# Side-chain replacements in a minibinder against ribonuclease VapC

A tryptophan on one helix of the target, ribonuclease VapC from a Gammaproteobacteria bacterium, marks the site studied here. Leucines, a tyrosine, histidines and several charged residues surround it. The binder is a helical protein of 66 residues. All structures and outcomes below are computed, and none comes from a binding experiment.

Target sequence: MAPIGVPVEASLAIANRRSDGNSVANLLVDTGFLVALYRRNDELHQSALRFLQGNREGLITVAPVIVEACHFLAIEARMHLLQWITREGLTVFEIPQAVYSKLAALMEKYRNLDCDLADVALLWLAAESRQRRILTVDERDFSTYRLPDRKRLELVEWMSADGSGERR

Starting binder: DEEREEIRERIAELFFELYGGSDVVLFFLREAAEEDGDEEARAEYEELLPEFEAAEAEYRELLAQL

Here is the predicted structure of the unmutated complex.
Amino acid sequence: MAPIGVPVEASLAIANRRSDGNSVANLLVDTGFLVALYRRNDELHQSALRFLQGNREGLITVAPVIVEACHFLAIEARMHLLQWITREGLTVFEIPQAVYSKLAALMEKYRNLDCDLADVALLWLAAESRQRRILTVDERDFSTYRLPDRKRLELVEWMSADGSGERR
Amino acid sequence: DEEREEIRERIAELFFELYGGSDVVLFFLREAAEEDGDEEARAEYEELLPEFEAAEAEYRELLAQL
Repeated sequence: MAPIGVPVEASLAIANRRSDGNSVANLLVDTGFLVALYRRNDELHQSALRFLQGNREGLITVAPVIVEACHFLAIEARMHLLQWITREGLTVFEIPQAVYSKLAALMEKYRNLDCDLADVALLWLAAESRQRRILTVDERDFSTYRLPDRKRLELVEWMSADGSGERR
Repeated sequence: DEEREEIRERIAELFFELYGGSDVVLFFLREAAEEDGDEEARAEYEELLPEFEAAEAEYRELLAQL
């Protein structure tokens, strides 16, 4: 049986944003952003919260990112992260069995970056979904990756403390 | 038809307000209030929670119309 696809409500929300003439529908999310968001004492916690409150794009990621993030989170934060996923605040894609050979090839291509399964799975998702914009703390490594059409990922600015809102 | 499209647009607005941000913010405000005794966080939580609940009720009502 094929893996369960994107839930209907998440697909609807994504489709509605596309109807506004904006070509960008979703943002890719890496482990570092989730850890910043869900660890209250993270240096970037307030920046992640501010970005999320202003965001009007769908958030997508892969299951390995969730596993990696949970490793760094306290139990209460893990529980809320799963609840947030259940509410479709973050859409999590599973990796099909047939894709793992592609992930291995990506890991070999980028082995000198010491890339992780989560990193190559995100590259796969970017290509599969045709989304290029990413929320990450690892600007150097994600600036290096290339998609199959040779385009670069576009790093979304979220770590800056300077906004119109208050600072802590 | 056109009314249904307006409903879908409002649903999308509410979705992002609720689950694109406020849900997570409320979680951390409550944690700060309960774990650290943070009175400012408690006041903000108590101000924001009714707004969240009202928006969530509207969201559910609109979903039921589809």

The binder's first helix makes most of the contacts. Each mutant is built from and compared with the incumbent, the best design so far. Replacements always refer to binder residues.

## 1. Aspartate in place of Glu35

This mutant's predicted grip on the target is no tighter or looser than before. Glu35 only grazes the target's Arg40, as does the shorter aspartate, so side-chain length seems to matter little at this edge. The starting design remains the incumbent.

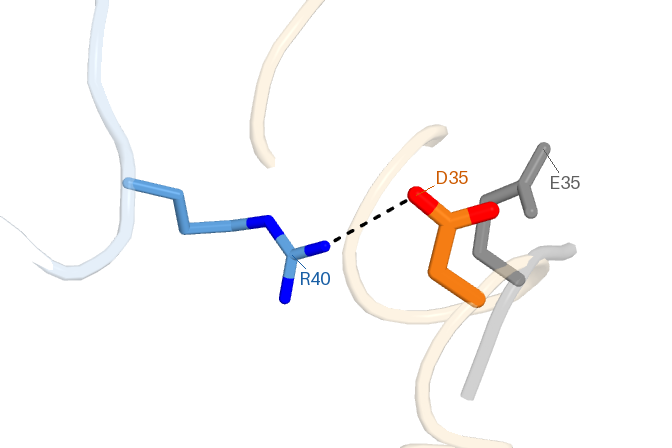
Aspartate in place of Glu35 beside target Arg40, with the old side chain gray, the new one orange and target residues blue. Throughout, dashed lines are the polar contacts of just the one model drawn; only those that persist from model to model count as bonds in the text.

## 2. Alanine in place of Val24, tyrosine in place of Phe28

This mutant is predicted to bind worse. Val24 nestles among the target's Leu37, Tyr38, Leu52 and Trp84, whereas alanine only brushes its neighbors. Tyr28 keeps target Arg40 and His45 and reaches Leu49, but loses Leu37 and Tyr38. A new salt bridge from binder Glu31 to target Arg40 apparently cannot offset the thinner hydrophobic packing. Either replacement could be responsible, and neither is kept.

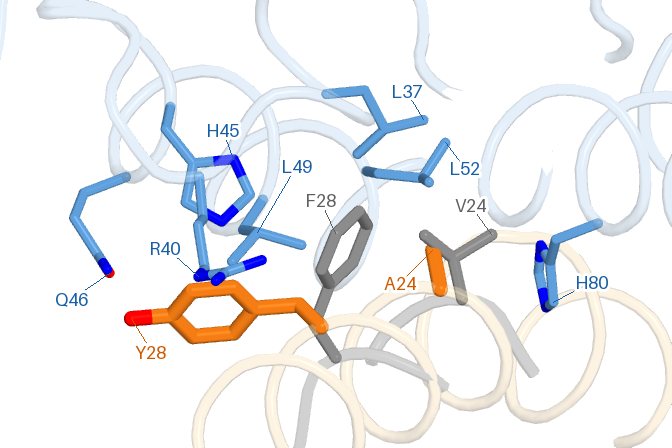
Alanine in place of Val24 and tyrosine in place of Phe28, with target Leu37, Arg40, His45, Leu49 and Leu52.

## 3. Leucine in place of Phe15, tyrosine in place of Phe28

This form of the binder is expected to grip less tightly. Phe15 rests against the target's Glu88, a contact the smaller leucine does not sustain. Tyr28 hydrogen-bonds to the backbone of target Tyr38, but the binder shifts and its Asp23 loses a hydrogen bond to target His80. Both are dropped. Tyr28 is common to mutants 2 and 3, which casts suspicion on its hydroxyl without isolating it.

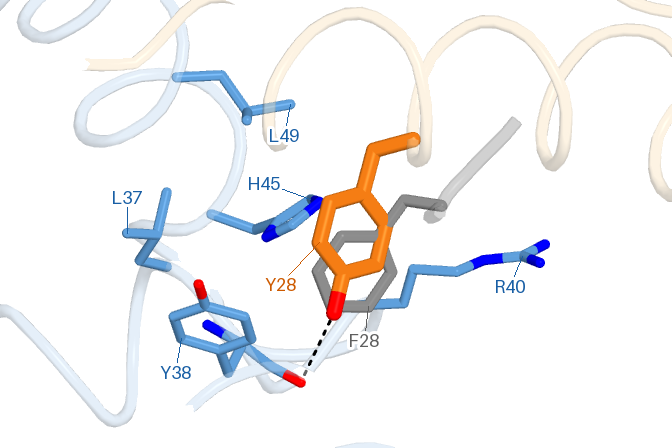
Tyrosine in place of Phe28, with target Leu37, Tyr38, Arg40, His45 and Leu49.

## 4. Aspartate in place of Glu9, phenylalanine in place of Tyr19

The computed grip is essentially unchanged. Position 9 goes from no lasting contact to a glancing one with target Arg17. Phe19, like tyrosine, lies against target Arg87 and makes a backbone hydrogen bond to target Trp84, suggesting that the hydroxyl is dispensable. The incumbent stands.

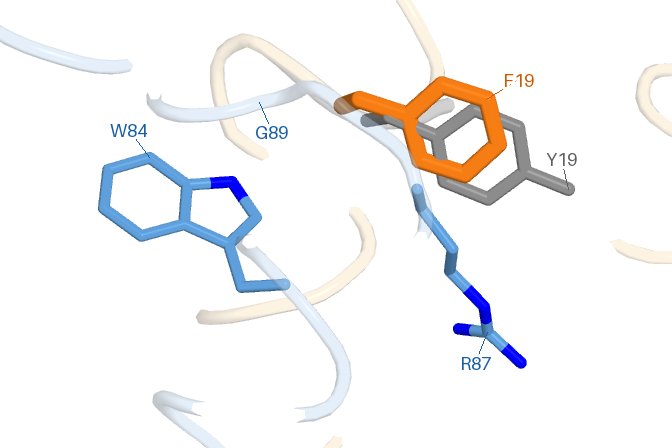
Phenylalanine in place of Tyr19, with target Trp84, Arg87 and Gly89.

## 5. Tryptophan in place of Tyr19, aspartate in place of Glu31

Predicted binding is about the same. Trp19 preserves the contacts with the target's Trp84 and Arg87. Position 31 trades a faint contact with target Glu76 for a salt bridge to target Arg40, and the binder shifts. The larger ring and new charge pair bring no net benefit and are not retained.

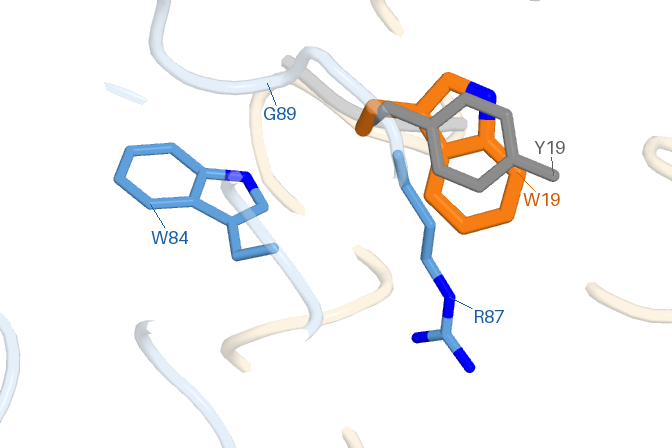
Tryptophan in place of Tyr19, with target Trp84, Arg87 and Gly89.

## 6. Tryptophan in place of Phe27, aspartate in place of Glu35

This form is predicted to hold the target less tightly. Trp27 keeps phenylalanine's contacts with target Glu76, Ala77 and His80 and adds Tyr38, but binder Asp23 loses its hydrogen bond to His80. Asp35 still skims target Arg40 and is neutral alone, so the bulkier ring is the likelier cause, perhaps by crowding the histidine. Both are discarded.

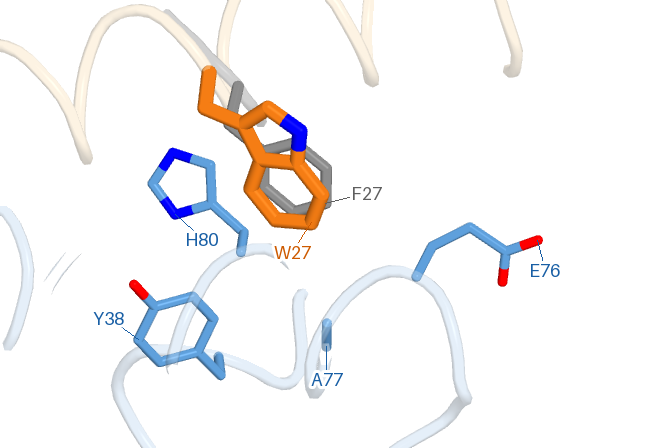
Tryptophan in place of Phe27, with target Tyr38, Glu76, Ala77 and His80.

## 7. Aspartate in place of Tyr19, asparagine in place of Phe27

The predicted grip is far looser. No reliable binding arrangement emerges, so new contacts cannot be assigned. Small polar groups replace the rings that covered target Arg87 and the patch from Glu76 to His80, probably removing too much nonpolar surface. Their separate effects are unknown, and the incumbent stays.

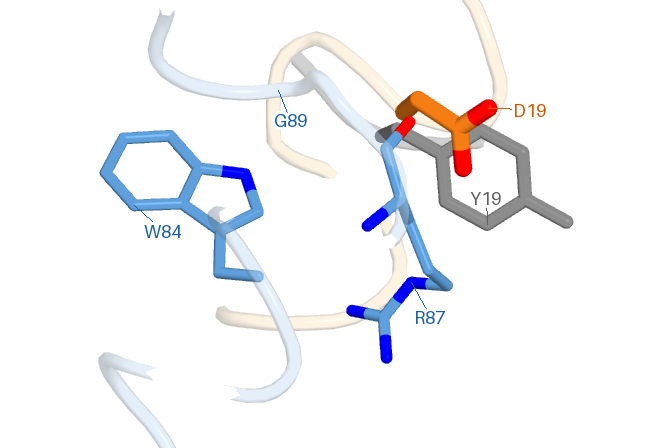
Aspartate in place of Tyr19, with target Trp84, Arg87 and Gly89.

## 8. Arginine in place of Ala12, glutamine in place of Glu35

This mutant is predicted to bind better. Ala12 makes no stable contact, while the long arginine hydrogen-bonds to the target's Asn16 and the backbone of its Arg56. Gln35 remains marginal at target Arg40, and binder Asp23 now leans on target Arg87. The added reach may explain the gain, although neither replacement is tested alone. Both enter the new incumbent.

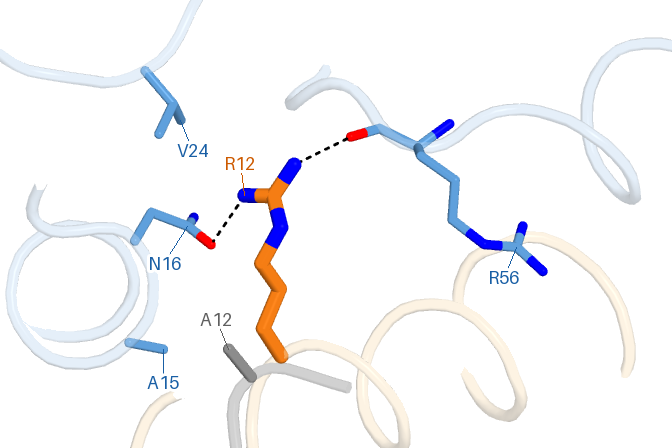
Arginine in place of Ala12, with target Ala15, Asn16, Val24 and Arg56.

## 9. Methionine in place of Tyr19

This form is expected to grip just as tightly. Methionine keeps the backbone hydrogen bond to target Trp84 and the contact with Arg87, and also reaches Gly89, while binder Val24 loses target Leu52 and Trp84. Position 19 appears to accept a large, mostly nonpolar side chain with or without a ring. Tyr19 stays.

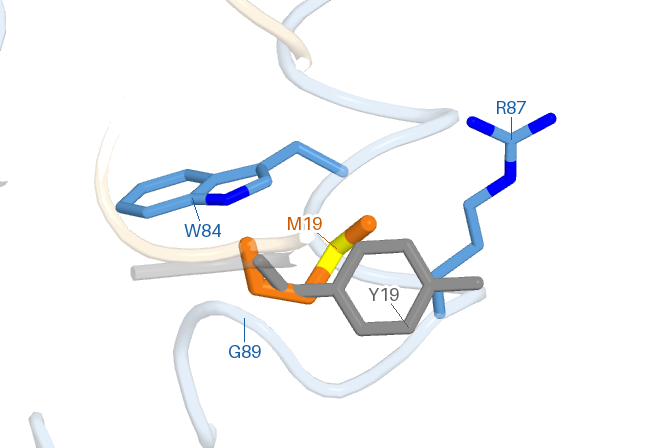
Methionine in place of Tyr19, with target Trp84, Arg87 and Gly89.

## 10. Aspartate in place of Phe16

The modelled grip is much looser. Phe16 lies across the target's Arg56 and Glu57; aspartate keeps only Arg56, and the binder shifts. This charged loop seems to want a broad nonpolar face against the carbon portions of its side chains, and a carboxylate may also be repelled by Glu57. Phe16 is retained.

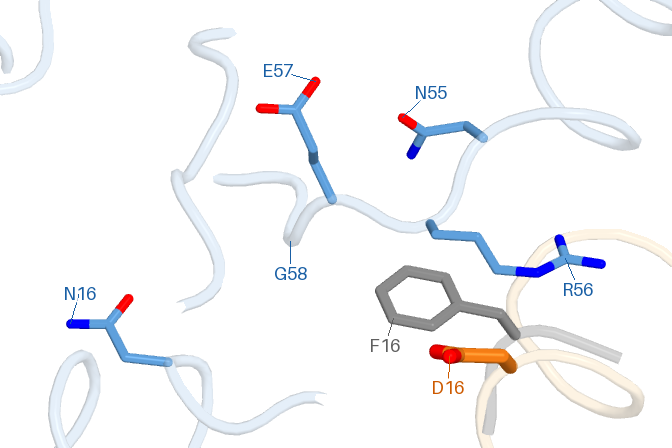
Aspartate in place of Phe16, with target Asn55, Arg56, Glu57 and Gly58.

## 11. Methionine in place of Phe28

Predicted binding improves. Methionine touches the same target residues as phenylalanine does in the incumbent, Tyr38, Arg40 and His45, and binder Glu31 now settles against Arg40. The contacts alone say little about why, but a flexible chain may fit here better than the rigid ring of phenylalanine or tyrosine. This mutant becomes the incumbent.

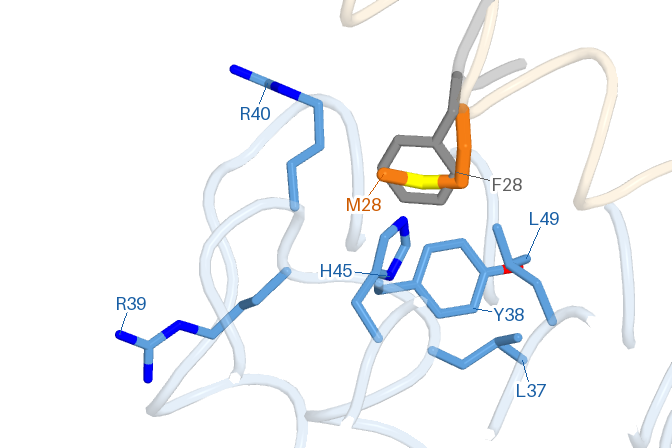
Methionine in place of Phe28, with target Leu37, Tyr38, Arg40 and His45.

## 12. Methionine in place of Arg12

This form is computed to hold the target equally well. In the incumbent's model, Arg12 touches target Ala15 and sits near the like charges of target Arg18 and Arg56. Methionine only grazes target Ser19. Lost contact and relieved repulsion may cancel; either way, the hydrogen bonds seen in mutant 8 look inessential. Arg12 stays.

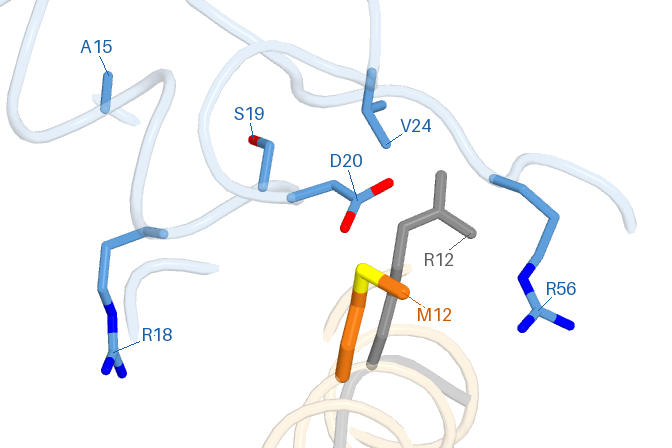
Methionine in place of Arg12, with target Ala15, Arg18, Ser19 and Arg56.

## 13. Alanine in place of Gly21, methionine in place of Val25

The predicted grip is tighter. Gly21 hardly reaches the target's Leu52, whereas alanine's methyl group meets both Leu52 and Gln53. Met25 lies against target Gln53, as valine does. Filling a small gap may help, and both new residues generally suit helices better, but their contributions cannot be separated. Both are carried into the new incumbent.

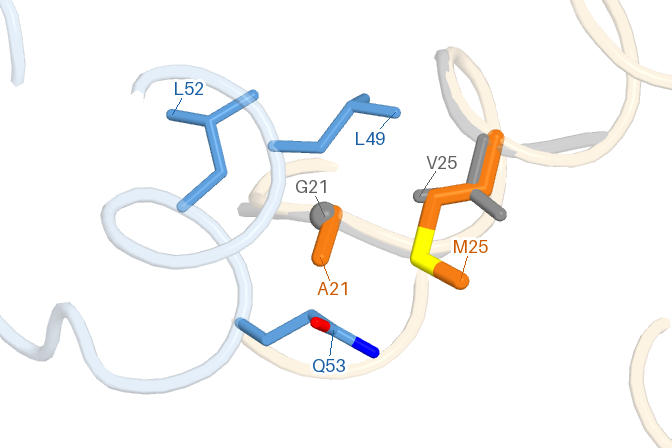
Alanine in place of Gly21 and methionine in place of Val25, with target Leu49, Leu52 and Gln53.

## 14. Methionine in place of Phe27, arginine in place of Asp36

This mutant is predicted to bind far worse. Phe27 spans the target's Tyr38, Glu76, Ala77 and His80, but methionine retains only His80. Arg36 turns a salt bridge with target Arg40 into a meeting of like charges, and binder Asp23 loses its hydrogen bond to His80. Reduced packing and repulsion plausibly both contribute. Neither replacement is kept.

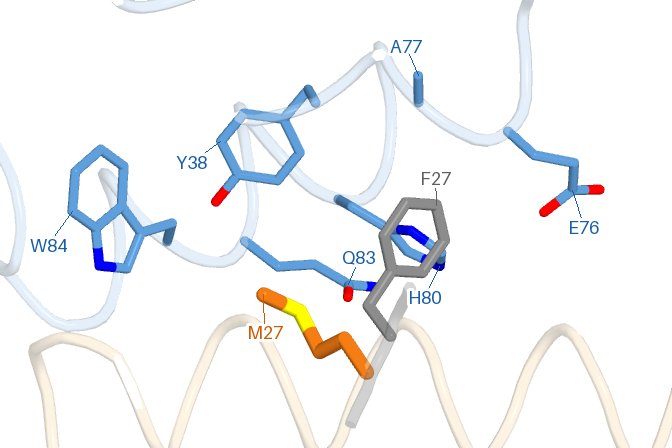
Methionine in place of Phe27, with target Tyr38, Glu76, Ala77 and His80.

## 15. Tryptophan in place of Tyr19, tryptophan in place of Ala32

This form is expected to grip less tightly. Trp19 again preserves tyrosine's contacts. Ala32 only skims target Arg40, while Trp32 presses on Arg40 and His45; meanwhile binder Met28 loses Arg40 and binder Val24 loses target Tyr38. Since mutant 5 tolerates Trp19, bulk at position 32 is the likelier problem, possibly displacing useful neighbors. The incumbent stands.

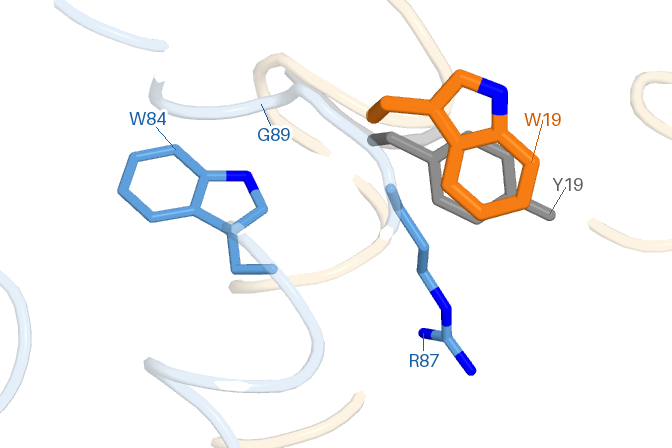
Tryptophan in place of Tyr19, with target Trp84, Arg87 and Gly89.

## 16. Glycine in place of Phe16, serine in place of Asp23

The predicted grip is far looser. Glycine gives up the target's Arg56 and Glu57. Asp23 hydrogen-bonds to target His80, touches Trp84 and forms a salt bridge with Arg87; serine offers only a backbone hydrogen bond to His80, and the binder shifts. Losing Phe16 is costly in mutant 10 as well, so serine's share is uncertain. Both are rejected.

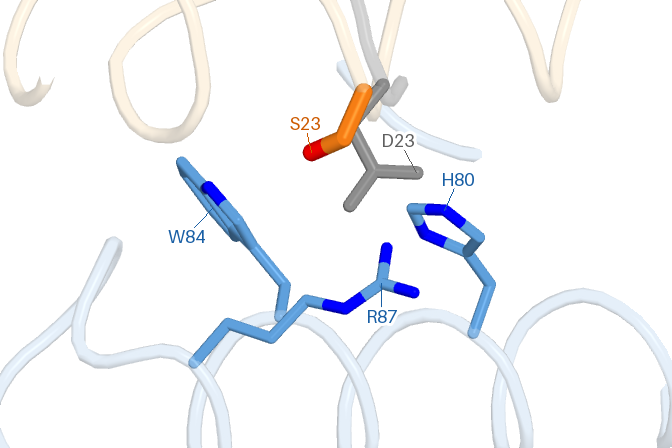
Serine in place of Asp23, with target His80, Trp84 and Arg87.

## What the target wants from a binder

The best design is mutant 13, which carries Arg12, Ala21, Met25, Met28 and Gln35. It has a confidently modelled interface and is predicted to bind far better than the start.

Final binder: DEEREEIRERIRELFFELYGASDVMLFMLREAAEQDGDEEARAEYEELLPEFEAAEAEYRELLAQL

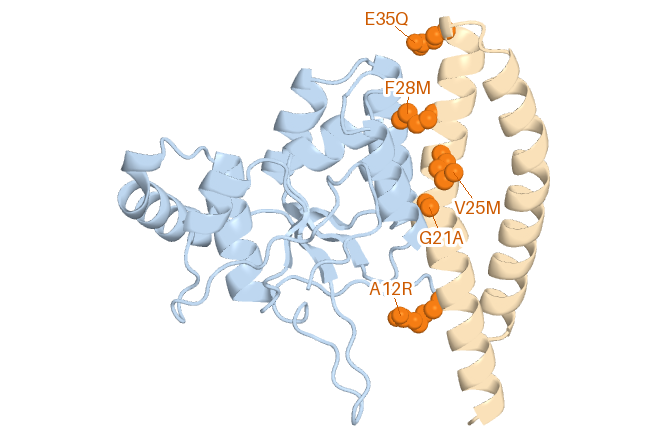
The final complex, with the target pale blue, the binder pale orange and side chains that differ from the start as orange spheres.

The predictions favor a largely nonpolar face on the binder's first helix. Phe16 covers the target's Arg56 and Glu57, Val24 fills the patch around Leu37, Tyr38, Leu52 and Trp84, and Phe27 lies along Glu76, Ala77 and His80. Phe15 adds contact with target Glu88. Only Phe16 among these is tested alone. Position 19 accepts aromatic residues or methionine against target Arg87. Methionine is preferred at 28, and Ala21 with Met25 suits the target's Leu52 and Gln53.

Acidic Asp23 and Asp36 complement the target's Arg87 and Arg40, with Asp23 also bonding to His80. Positions 12 and 35 appear more tolerant. The predictions argue against small or acidic residues at 16 and, less directly, against shrinking 15 or 24, small polar residues at 19 and 27 together, tryptophan at 27 or 32, tyrosine at 28, and pairing methionine at 27 with a positive charge at 36.